A phenylalanine on a strand of the target, a nonstructural protein from Microviridae sp., marks the spot where both chains of a designed antibody Fv meet it. To one side, acidic residues face the heavy chain; to the other, a helix bearing lysine and arginines faces the light chain.

Target: MKNSEKQKSPIQNLYGIYDVKAGRYFPPFTNENHKTAVRAFRSMANSEESLIAKNPEDFRLFHFGDFDPNDGQIDALDQPFHVCDAMDFFREQNPTESTSIEHLIL

Starting design: VH: QVQLQQSGAELSKPGASVKMSCKASGYTFTSYYMHWIKQRPGQGLEWIGYIYPSRGLTEYNQNFKDKATLTADKSSSTAYMELSSLTSEDSAVYYCARDEPVLDYWGQGTTLTVSS VL: DIQLTQSPSSLAVSAGDNVTMSCKSSQSVGDDLYNFYFLAWYQQKPGQSPKLLIYWARKRFSGVPDRFTGSGSGTDFTLTISRVQVEDLAIYYCHQFDDGYTFGGGTKLEIK

Modelled complex:
């Protein structure tokens, strides 16, 4: 076993989705960067059964800090940083191919 | 209040090395990436690299991999950049800047002059 | 390497005018389907360090007056300054942080 390769897993970013109506966050999740986190958030919002898809005005994505998967250390920001809103996916889309806002965030 | 205080102006000779500092206050130093940016007169802004002080993680612009070395001292909340093998092309103002998720707070800059 | 091309390189206007300046990227700096971009605008006044104005193409940083507006999509981005004031004299830089970290060459704004 080669101990010189112990730092193999890249630092991850820690995120949460805030529910404005409930006044709380969903359980946190990790992603490689803000780009991949935004795509994951949109994927959750496109699930027709999700609370996010049904109420996109109520959900916001935040960055909490970093997570090192090699030792489990979390380095939290002084406060969560707002990345984007679920509604941001609707307002900038071309309407010619739009689906219902109630069921999809584009 | 977030503040980045950079070390004073440097006058150096070609072939020497210089180490400049960026002292952070008003936030948790170890939780944010620290970037370094070069500005030569008439050439705009050029990204050098970053350090993540908590882990000592660094990334460099390819153009600076053999020029710049980034370090941090967590106990003093200070980031450092060392420039080696100085030439006249290294004469510039150098900035440190905090990142979340973009360069939101900048130091005042350190002017380096390299002359024979 | 993502290159950012700013135009014009300089312009001069009268106080009260509206100003528009352009930043073009050599490739997408985000997600065109969702119109979400890792592009920022900075203001650098003479003798000062850059200050963040706009991030994610459209979001004003805290304390930035609403006369500064970011817009654009794809590879074409715009900073608009409405009702330009004397203190807006600066060089304006666009910056991408999607793949690497690069800056445009700047647009110098002068007030007649």
């Amino acid at each position: 076993m080669k101990n010189s390769e112990k730092q193999k897993s890249p630092i991850q970013n820690l995120y949460g989705i805030y529910d404005v109506k409930a006044g709380r966050y969903f359980p946190p999740f990790t992603n490689e960067n803000h780009k991949t986190a935004v795509r994951a958030f949109r994927s959750m919002a496109n699930s027709e059964e999700s609370l996010i898809a049904k109420n996109p005005e109520d959900f916001r994505l935040f960055h909490f800090g970093d997570f090192d998967p090699n030792d489990g250390q979390i380095d939290a920001l002084d406060q969560p940083f707002h990345v984007c809103d679920a509604m941001d996916f609707f307002r900038e889309q071309n309407p010619t191919e739009s689906t219902s806002i109630e069921h999809l965030i584009l | 209040q977030v503040q980045l205080q950079q070390s004073g102006a440097e006058l150096s000779k070609p072939g020497a090395s210089v180490k400049m500092s960026c002292k952070a206050s008003g936030y948790t130093f170890t939780s944010y990436y620290m970037h370094w940016i070069k500005q030569r007169p008439g050439q705009g802004l050029e990204w050098i690299g970053y350090i993540y002080p908590s882990r000592g993680l660094t990334e460099y612009n390819q153009n600076f991999k053999d020029k710049a070395t980034l370090t941090a001292d967590k106990s003093s909340s200070t980031a450092y950049m060392e420039l080696s093998s100085l030439t006249s092309e290294d004469s510039a103002v150098y900035y440190c800047a905090r990142d979340e998720p973009v360069l939101d707070y900048w130091g005042q800059g350190t002017t380096l002059t390299v002359s024979s | 390497d993502i290159q950012l091309t700013q135009s014009p390189s300089s312009l001069a206007v009268s106080a009260g005018d509206n100003v528009t300046m352009s930043c073009k990227s050599s490739q997408s700096v985000g997600d065109d389907l969702y119109n979400f971009y890792f592009l920022a605008w900075y203001q650098q006044k003479p003798g000062q360090s850059p200050k963040l104005l706009i991030y994610w193409a459209r979001k004003r940083f805290s304390g930035v007056p609403d006369r500064f507006t970011g817009s654009g999509s794809g590879t074409d981005f715009t900073l608009t300054i409405s009702r330009v004031q004397v203190e807006d004299l600066a060089i304006y830089y666009c910056h991408q942080f999607d793949d690497g970290y690069t800056f445009g060459g700047g647009t110098k704004l002068e007030i007649k």

All structures and binding outcomes here are computed, and none has been measured. Numbering is sequential along each chain. Binder residues are marked heavy-chain or light-chain, and all others belong to the target. Each variant is made from and compared with the template, the best design so far.

Is light-chain p.Phe38Ser deleterious to binding?

Result: No, it is predicted to be advantageous, and this variant becomes the template. The CDR-L1 phenylalanine rests against His34 and Lys35, whereas serine makes no lasting contact. Light-chain Phe36 takes over both partners, and light-chain Lys59 gains a hydrogen bond to the Val83 backbone. Removing one ring may let its neighbour settle against the helix.

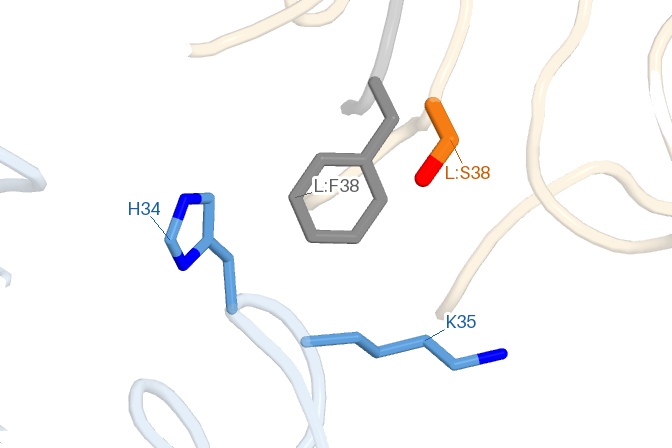
Light-chain p.Phe38Ser, with the old side chain gray, the new one orange, and target His34 and Lys35 blue. Dashes in these pictures mark polar contacts in a single prediction; the text goes by what most predictions agree on, which may be fewer bonds.

How would you characterise the effect of heavy-chain p.Glu100Thr?

Result: Unfavourable: predicted binding suffers. The CDR-H3 glutamate hydrogen-bonds to His63 and lies against Leu77 and Phe81. Threonine keeps only Phe81, probably being too short to reach the others, and new packing by neighbouring residues does not compensate.

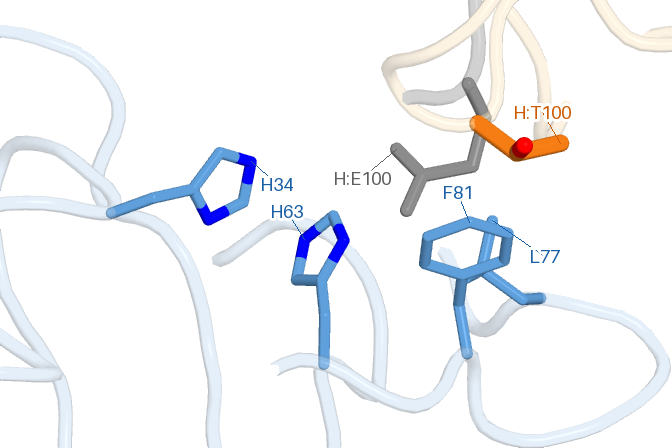
Heavy-chain p.Glu100Thr with target His63, Leu77 and Phe81.

What is heavy-chain p.Tyr33Asp likely to do to binding?

Result: Likely nothing, by prediction, so the template stays. This CDR-H1 tyrosine only grazes Ile11 and Asp66, and aspartate holds no stable contact, so little appears to be lost.

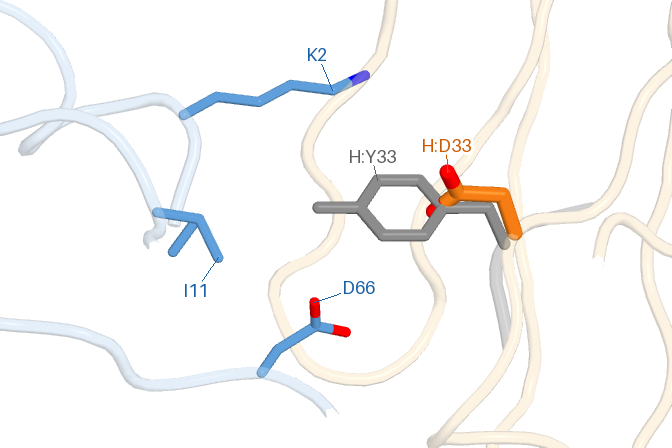
Heavy-chain p.Tyr33Asp with target Ile11 and Asp66.

Compared with the template, does heavy-chain p.Ser54Asp with light-chain p.Trp56Tyr improve binding?

Result: No, predicted binding declines sharply. In CDR-H2, serine's hydrogen bonds to Gln73 and Asp75 give way to a negative charge beside Asp75, which probably repels it. In CDR-L2, tryptophan covers His34, Phe81 and Val83, which the smaller tyrosine merely brushes. Either replacement, or both, could be responsible.

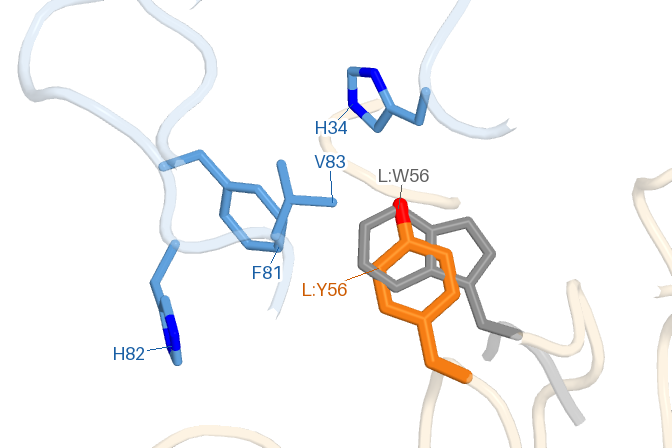
Light-chain p.Trp56Tyr with target His34, Phe81 and Val83.

Is binding preserved, improved or reduced following heavy-chain p.Tyr32Val?

Result: Greatly reduced, in the prediction. The CDR-H1 tyrosine leans on Leu77 and hydrogen-bonds to the Asp78 backbone. The variant cannot be placed reliably on the target, so its contacts are unknown; a short, branched valine may fail to reach Leu77.

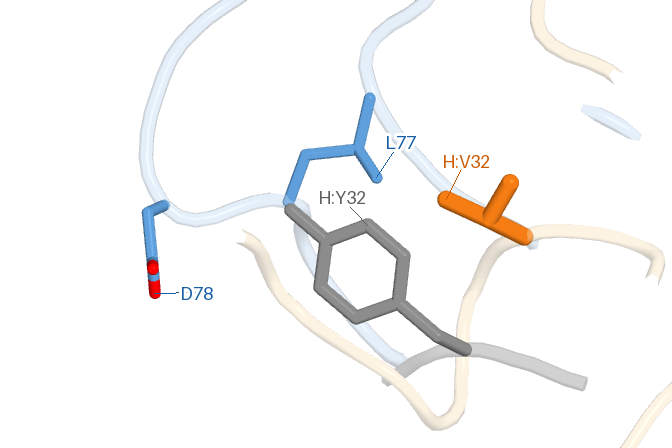
Heavy-chain p.Tyr32Val with target Leu77 and Asp78.

Is heavy-chain p.Ser54Arg deleterious to binding?

Result: Yes, it is predicted to be severely so. Serine hydrogen-bonds to Gln73 and Asp75, but with arginine no trustworthy bound arrangement emerges. Although a positive charge might seem suited to this acidic patch, the position may have room only for a small side chain.

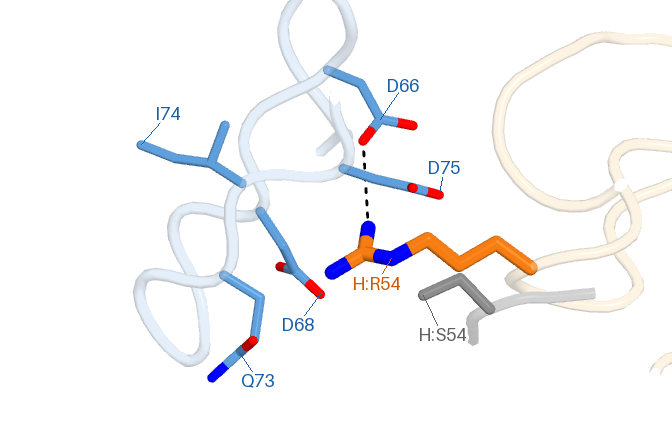
Heavy-chain p.Ser54Arg with target Asp66, Asp68, Gln73 and Asp75.

How would you characterise the effect of light-chain p.Gly30Leu?

Result: Strongly unfavourable: modelled binding suffers badly. Both residues only skim Lys35, and the hydrogen bond from light-chain Lys59 to Val83 disappears. The contacts hardly explain so large a drop; perhaps CDR-L1 needs glycine's backbone flexibility.

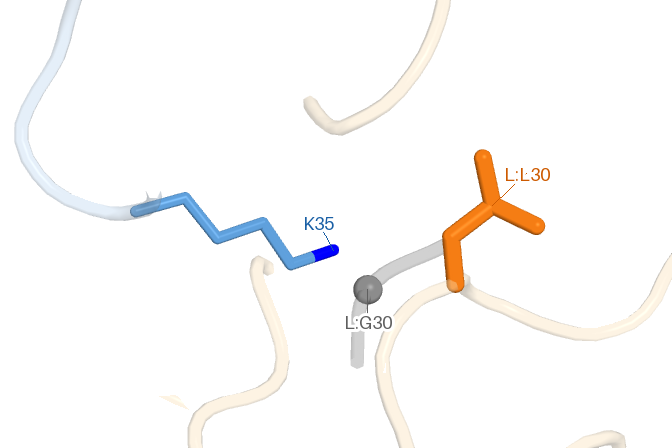
Light-chain p.Gly30Leu with target Lys35.

What are heavy-chain p.Tyr52Thr and p.Leu57Gly together likely to do to binding?

Result: They are expected to diminish it. The tyrosine packs against and hydrogen-bonds to Asp66 and Asp75, while the leucine lightly touches Ile11. Neither new CDR-H2 residue keeps a contact. Losing tyrosine's bonds is a plausible cause, but the replacements are not tested separately.

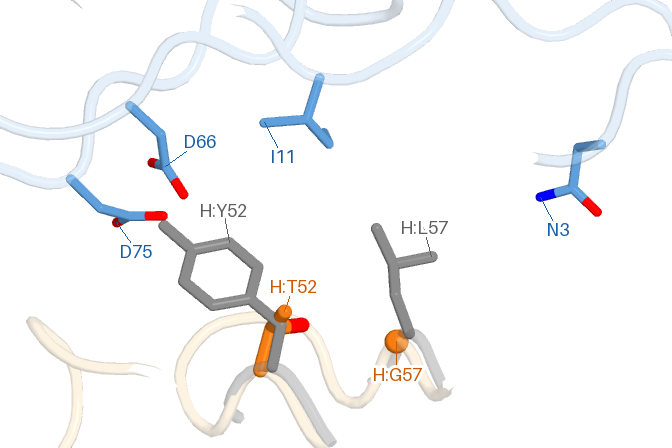
Heavy-chain p.Tyr52Thr and p.Leu57Gly with target Ile11, Asp66 and Asp75.

Does the heavy-chain p.Tyr50Trp variant bind better than the template?

Result: No, computed binding is on a par, and the template stays. Neither ring at this CDR-H2 position steadily engages the target. Elsewhere, light-chain Tyr34 gains a backbone hydrogen bond to Arg42, while light-chain Asp31 loses its salt bridge to Arg39.

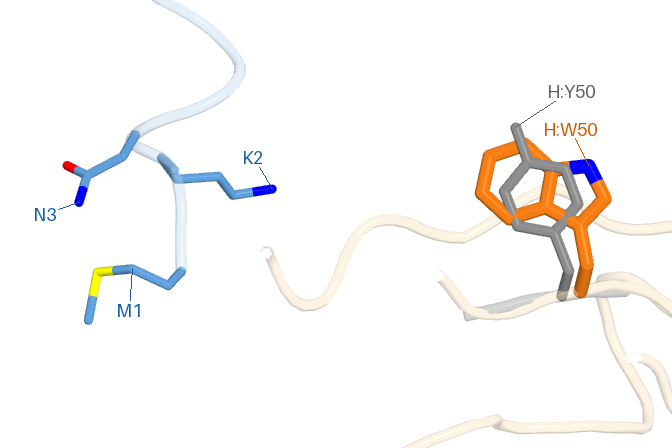
Heavy-chain p.Tyr50Trp with target Met1, Lys2 and Asn3.

Is binding preserved, improved or reduced following heavy-chain p.Tyr52His with light-chain p.Leu33Glu?

Result: Improved, as modelled, and both replacements enter the template. Histidine keeps the hydrogen bond to Asp66 but lets go of Asp75. In CDR-L1, glutamate makes the same backbone hydrogen bond to Arg42 as leucine. Its charge may suit the basic helix, but the contacts do not explain the gain, and neither replacement can be credited alone.

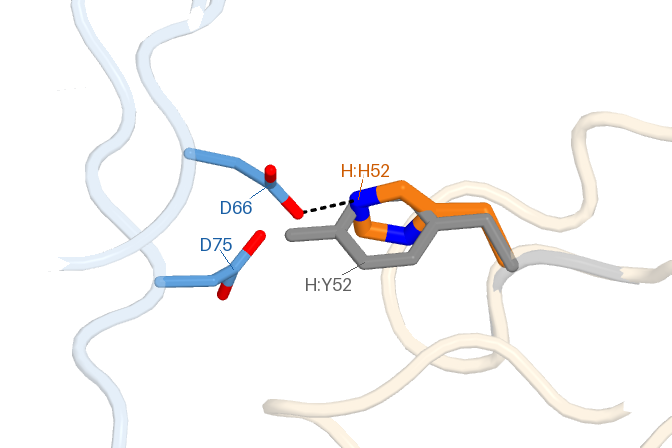
Heavy-chain p.Tyr52His with target Asp66 and Asp75.

Is heavy-chain p.Tyr33Asn deleterious to binding?

Result: Yes, it is predicted to be deleterious. Asparagine gives up tyrosine's faint contacts with Ile11 and Asp66. Aspartate does the same without penalty on the earlier template, so these contacts leave the difference unexplained.

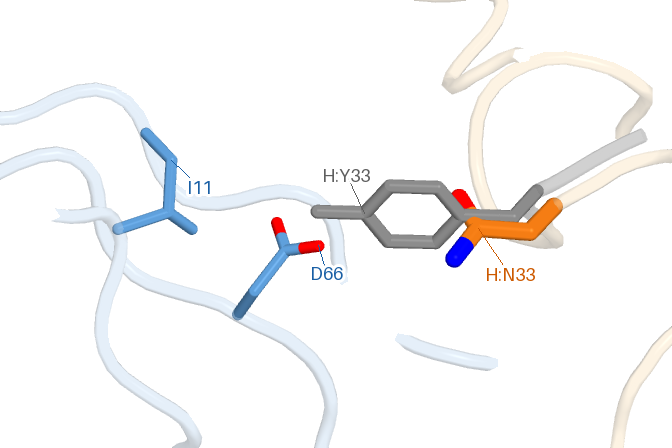
Heavy-chain p.Tyr33Asn with target Ile11 and Asp66.

How would you characterise the effect of light-chain p.Tyr34Thr?

Result: Favourable: predicted binding improves, and this variant becomes the template. The CDR-L1 tyrosine lies against Arg39 and Arg42; threonine keeps both and adds Val38. Its compact, branched side chain may fit the helix surface more closely.

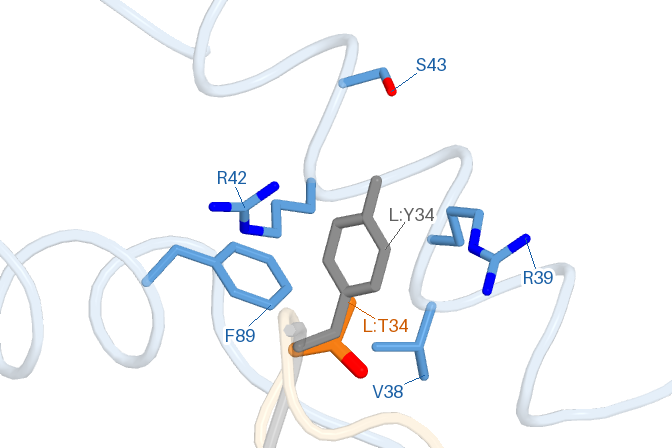
Light-chain p.Tyr34Thr with target Val38, Arg39 and Arg42.

What is light-chain p.Asn35Leu likely to do to binding?

Result: Little or nothing is expected, and it is not carried forward. The CDR-L1 asparagine has no regular partner, and leucine only grazes Glu92, suggesting a peripheral position. Light-chain Glu33 loses its backbone bond to Arg42 without evident cost.

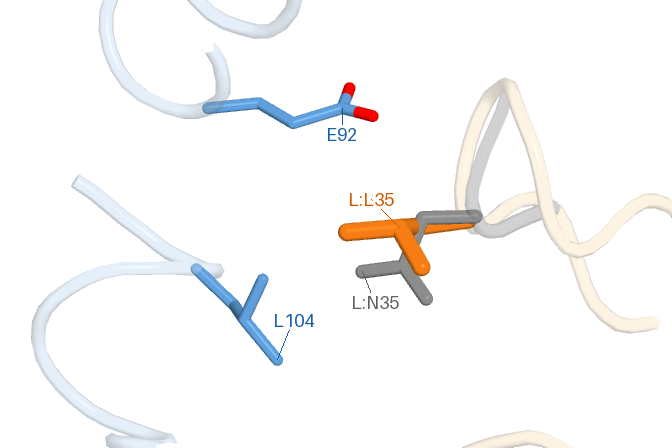
Light-chain p.Asn35Leu with target Glu92 and Leu104.

Compared with the template, does heavy-chain p.Tyr32Arg improve binding?

Result: No, predicted binding is on a par, so tyrosine stays. Arginine keeps the packing against Leu77 but loses the hydrogen bond to the Asp78 backbone. Its long aliphatic stem may stand in for the ring in a way valine cannot.

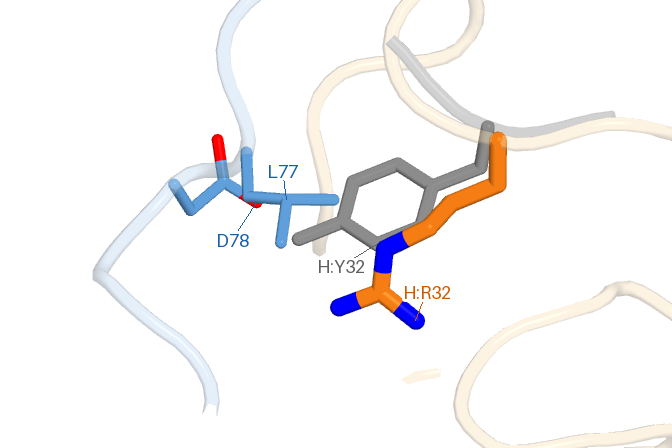
Heavy-chain p.Tyr32Arg with target Leu77 and Asp78.

Is binding preserved, improved or reduced following heavy-chain p.Tyr32Lys?

Result: Preserved, as computed, and the template is unchanged. Lysine also reaches Leu77 without bonding to Asp78, suggesting that the packing matters more. As with arginine, heavy-chain Ser31 loses its hydrogen bond to the Ala76 backbone, while heavy-chain Glu100 gains one to His34.

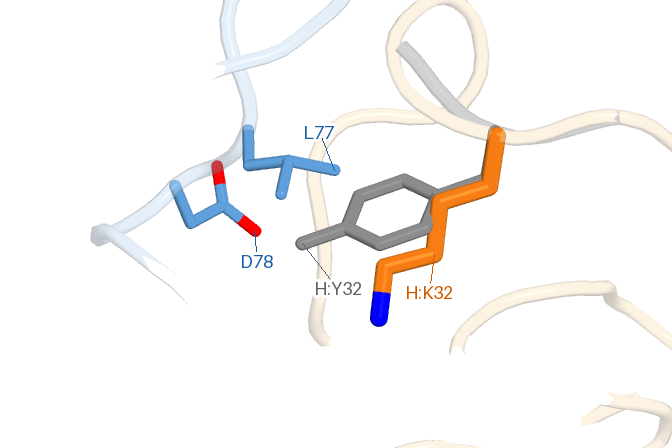
Heavy-chain p.Tyr32Lys with target Leu77 and Asp78.

Is light-chain p.Thr34Glu deleterious to binding?

Result: Yes, the predicted loss is large. Glutamate retains threonine's packing against Val38, Arg39 and Arg42 and even adds a salt bridge to Arg42, so the contacts do not account for it. Stripping water from the carboxylate may cost more than the bridge repays.

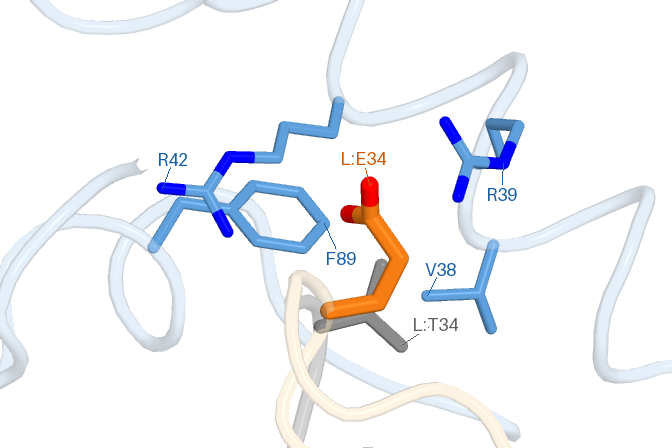
Light-chain p.Thr34Glu with target Val38, Arg39 and Arg42.

The best design overall carries heavy-chain p.Tyr52His and light-chain p.Leu33Glu, p.Tyr34Thr and p.Phe38Ser. It is predicted to bind far better than the starting design, with a confidently modelled interface.

Final design: VH: QVQLQQSGAELSKPGASVKMSCKASGYTFTSYYMHWIKQRPGQGLEWIGYIHPSRGLTEYNQNFKDKATLTADKSSSTAYMELSSLTSEDSAVYYCARDEPVLDYWGQGTTLTVSS VL: DIQLTQSPSSLAVSAGDNVTMSCKSSQSVGDDETNFYSLAWYQQKPGQSPKLLIYWARKRFSGVPDRFTGSGSGTDFTLTISRVQVEDLAIYYCHQFDDGYTFGGGTKLEIK

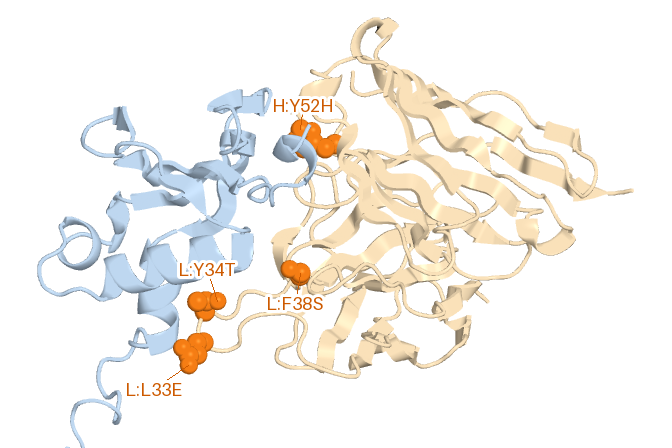
The final complex, with the target pale blue, the binder pale orange, and side chains that differ from the start as orange spheres.

Around target Phe81, the predictions favour broad packing from light-chain Tyr55 and Trp56 and heavy-chain Pro101, with heavy-chain Glu100 long enough to reach His63. Target Leu77 is best met by an aromatic or long side chain at heavy-chain position 32. Along the acidic strands, they favour a hydrogen-bonding ring at heavy-chain position 52, a small polar heavy-chain Ser54, and heavy-chain Arg55 pairing with Asp68 and Asp71.

Against the basic helix, the predictions favour compact, uncharged light-chain Thr34, aromatic light-chain Phe36 and small light-chain Ser38, with light-chain Asp31 and Asp98 forming salt bridges to target Arg39 and Lys35. They disfavour leucine in place of light-chain Gly30 and, on the heavy chain, valine at 32, asparagine at 33 and threonine at 100. They also warn against choosing by charge alone: arginine at heavy-chain position 54 and glutamate at light-chain position 34 both complement the nearby target charges, yet both sharply weaken predicted binding.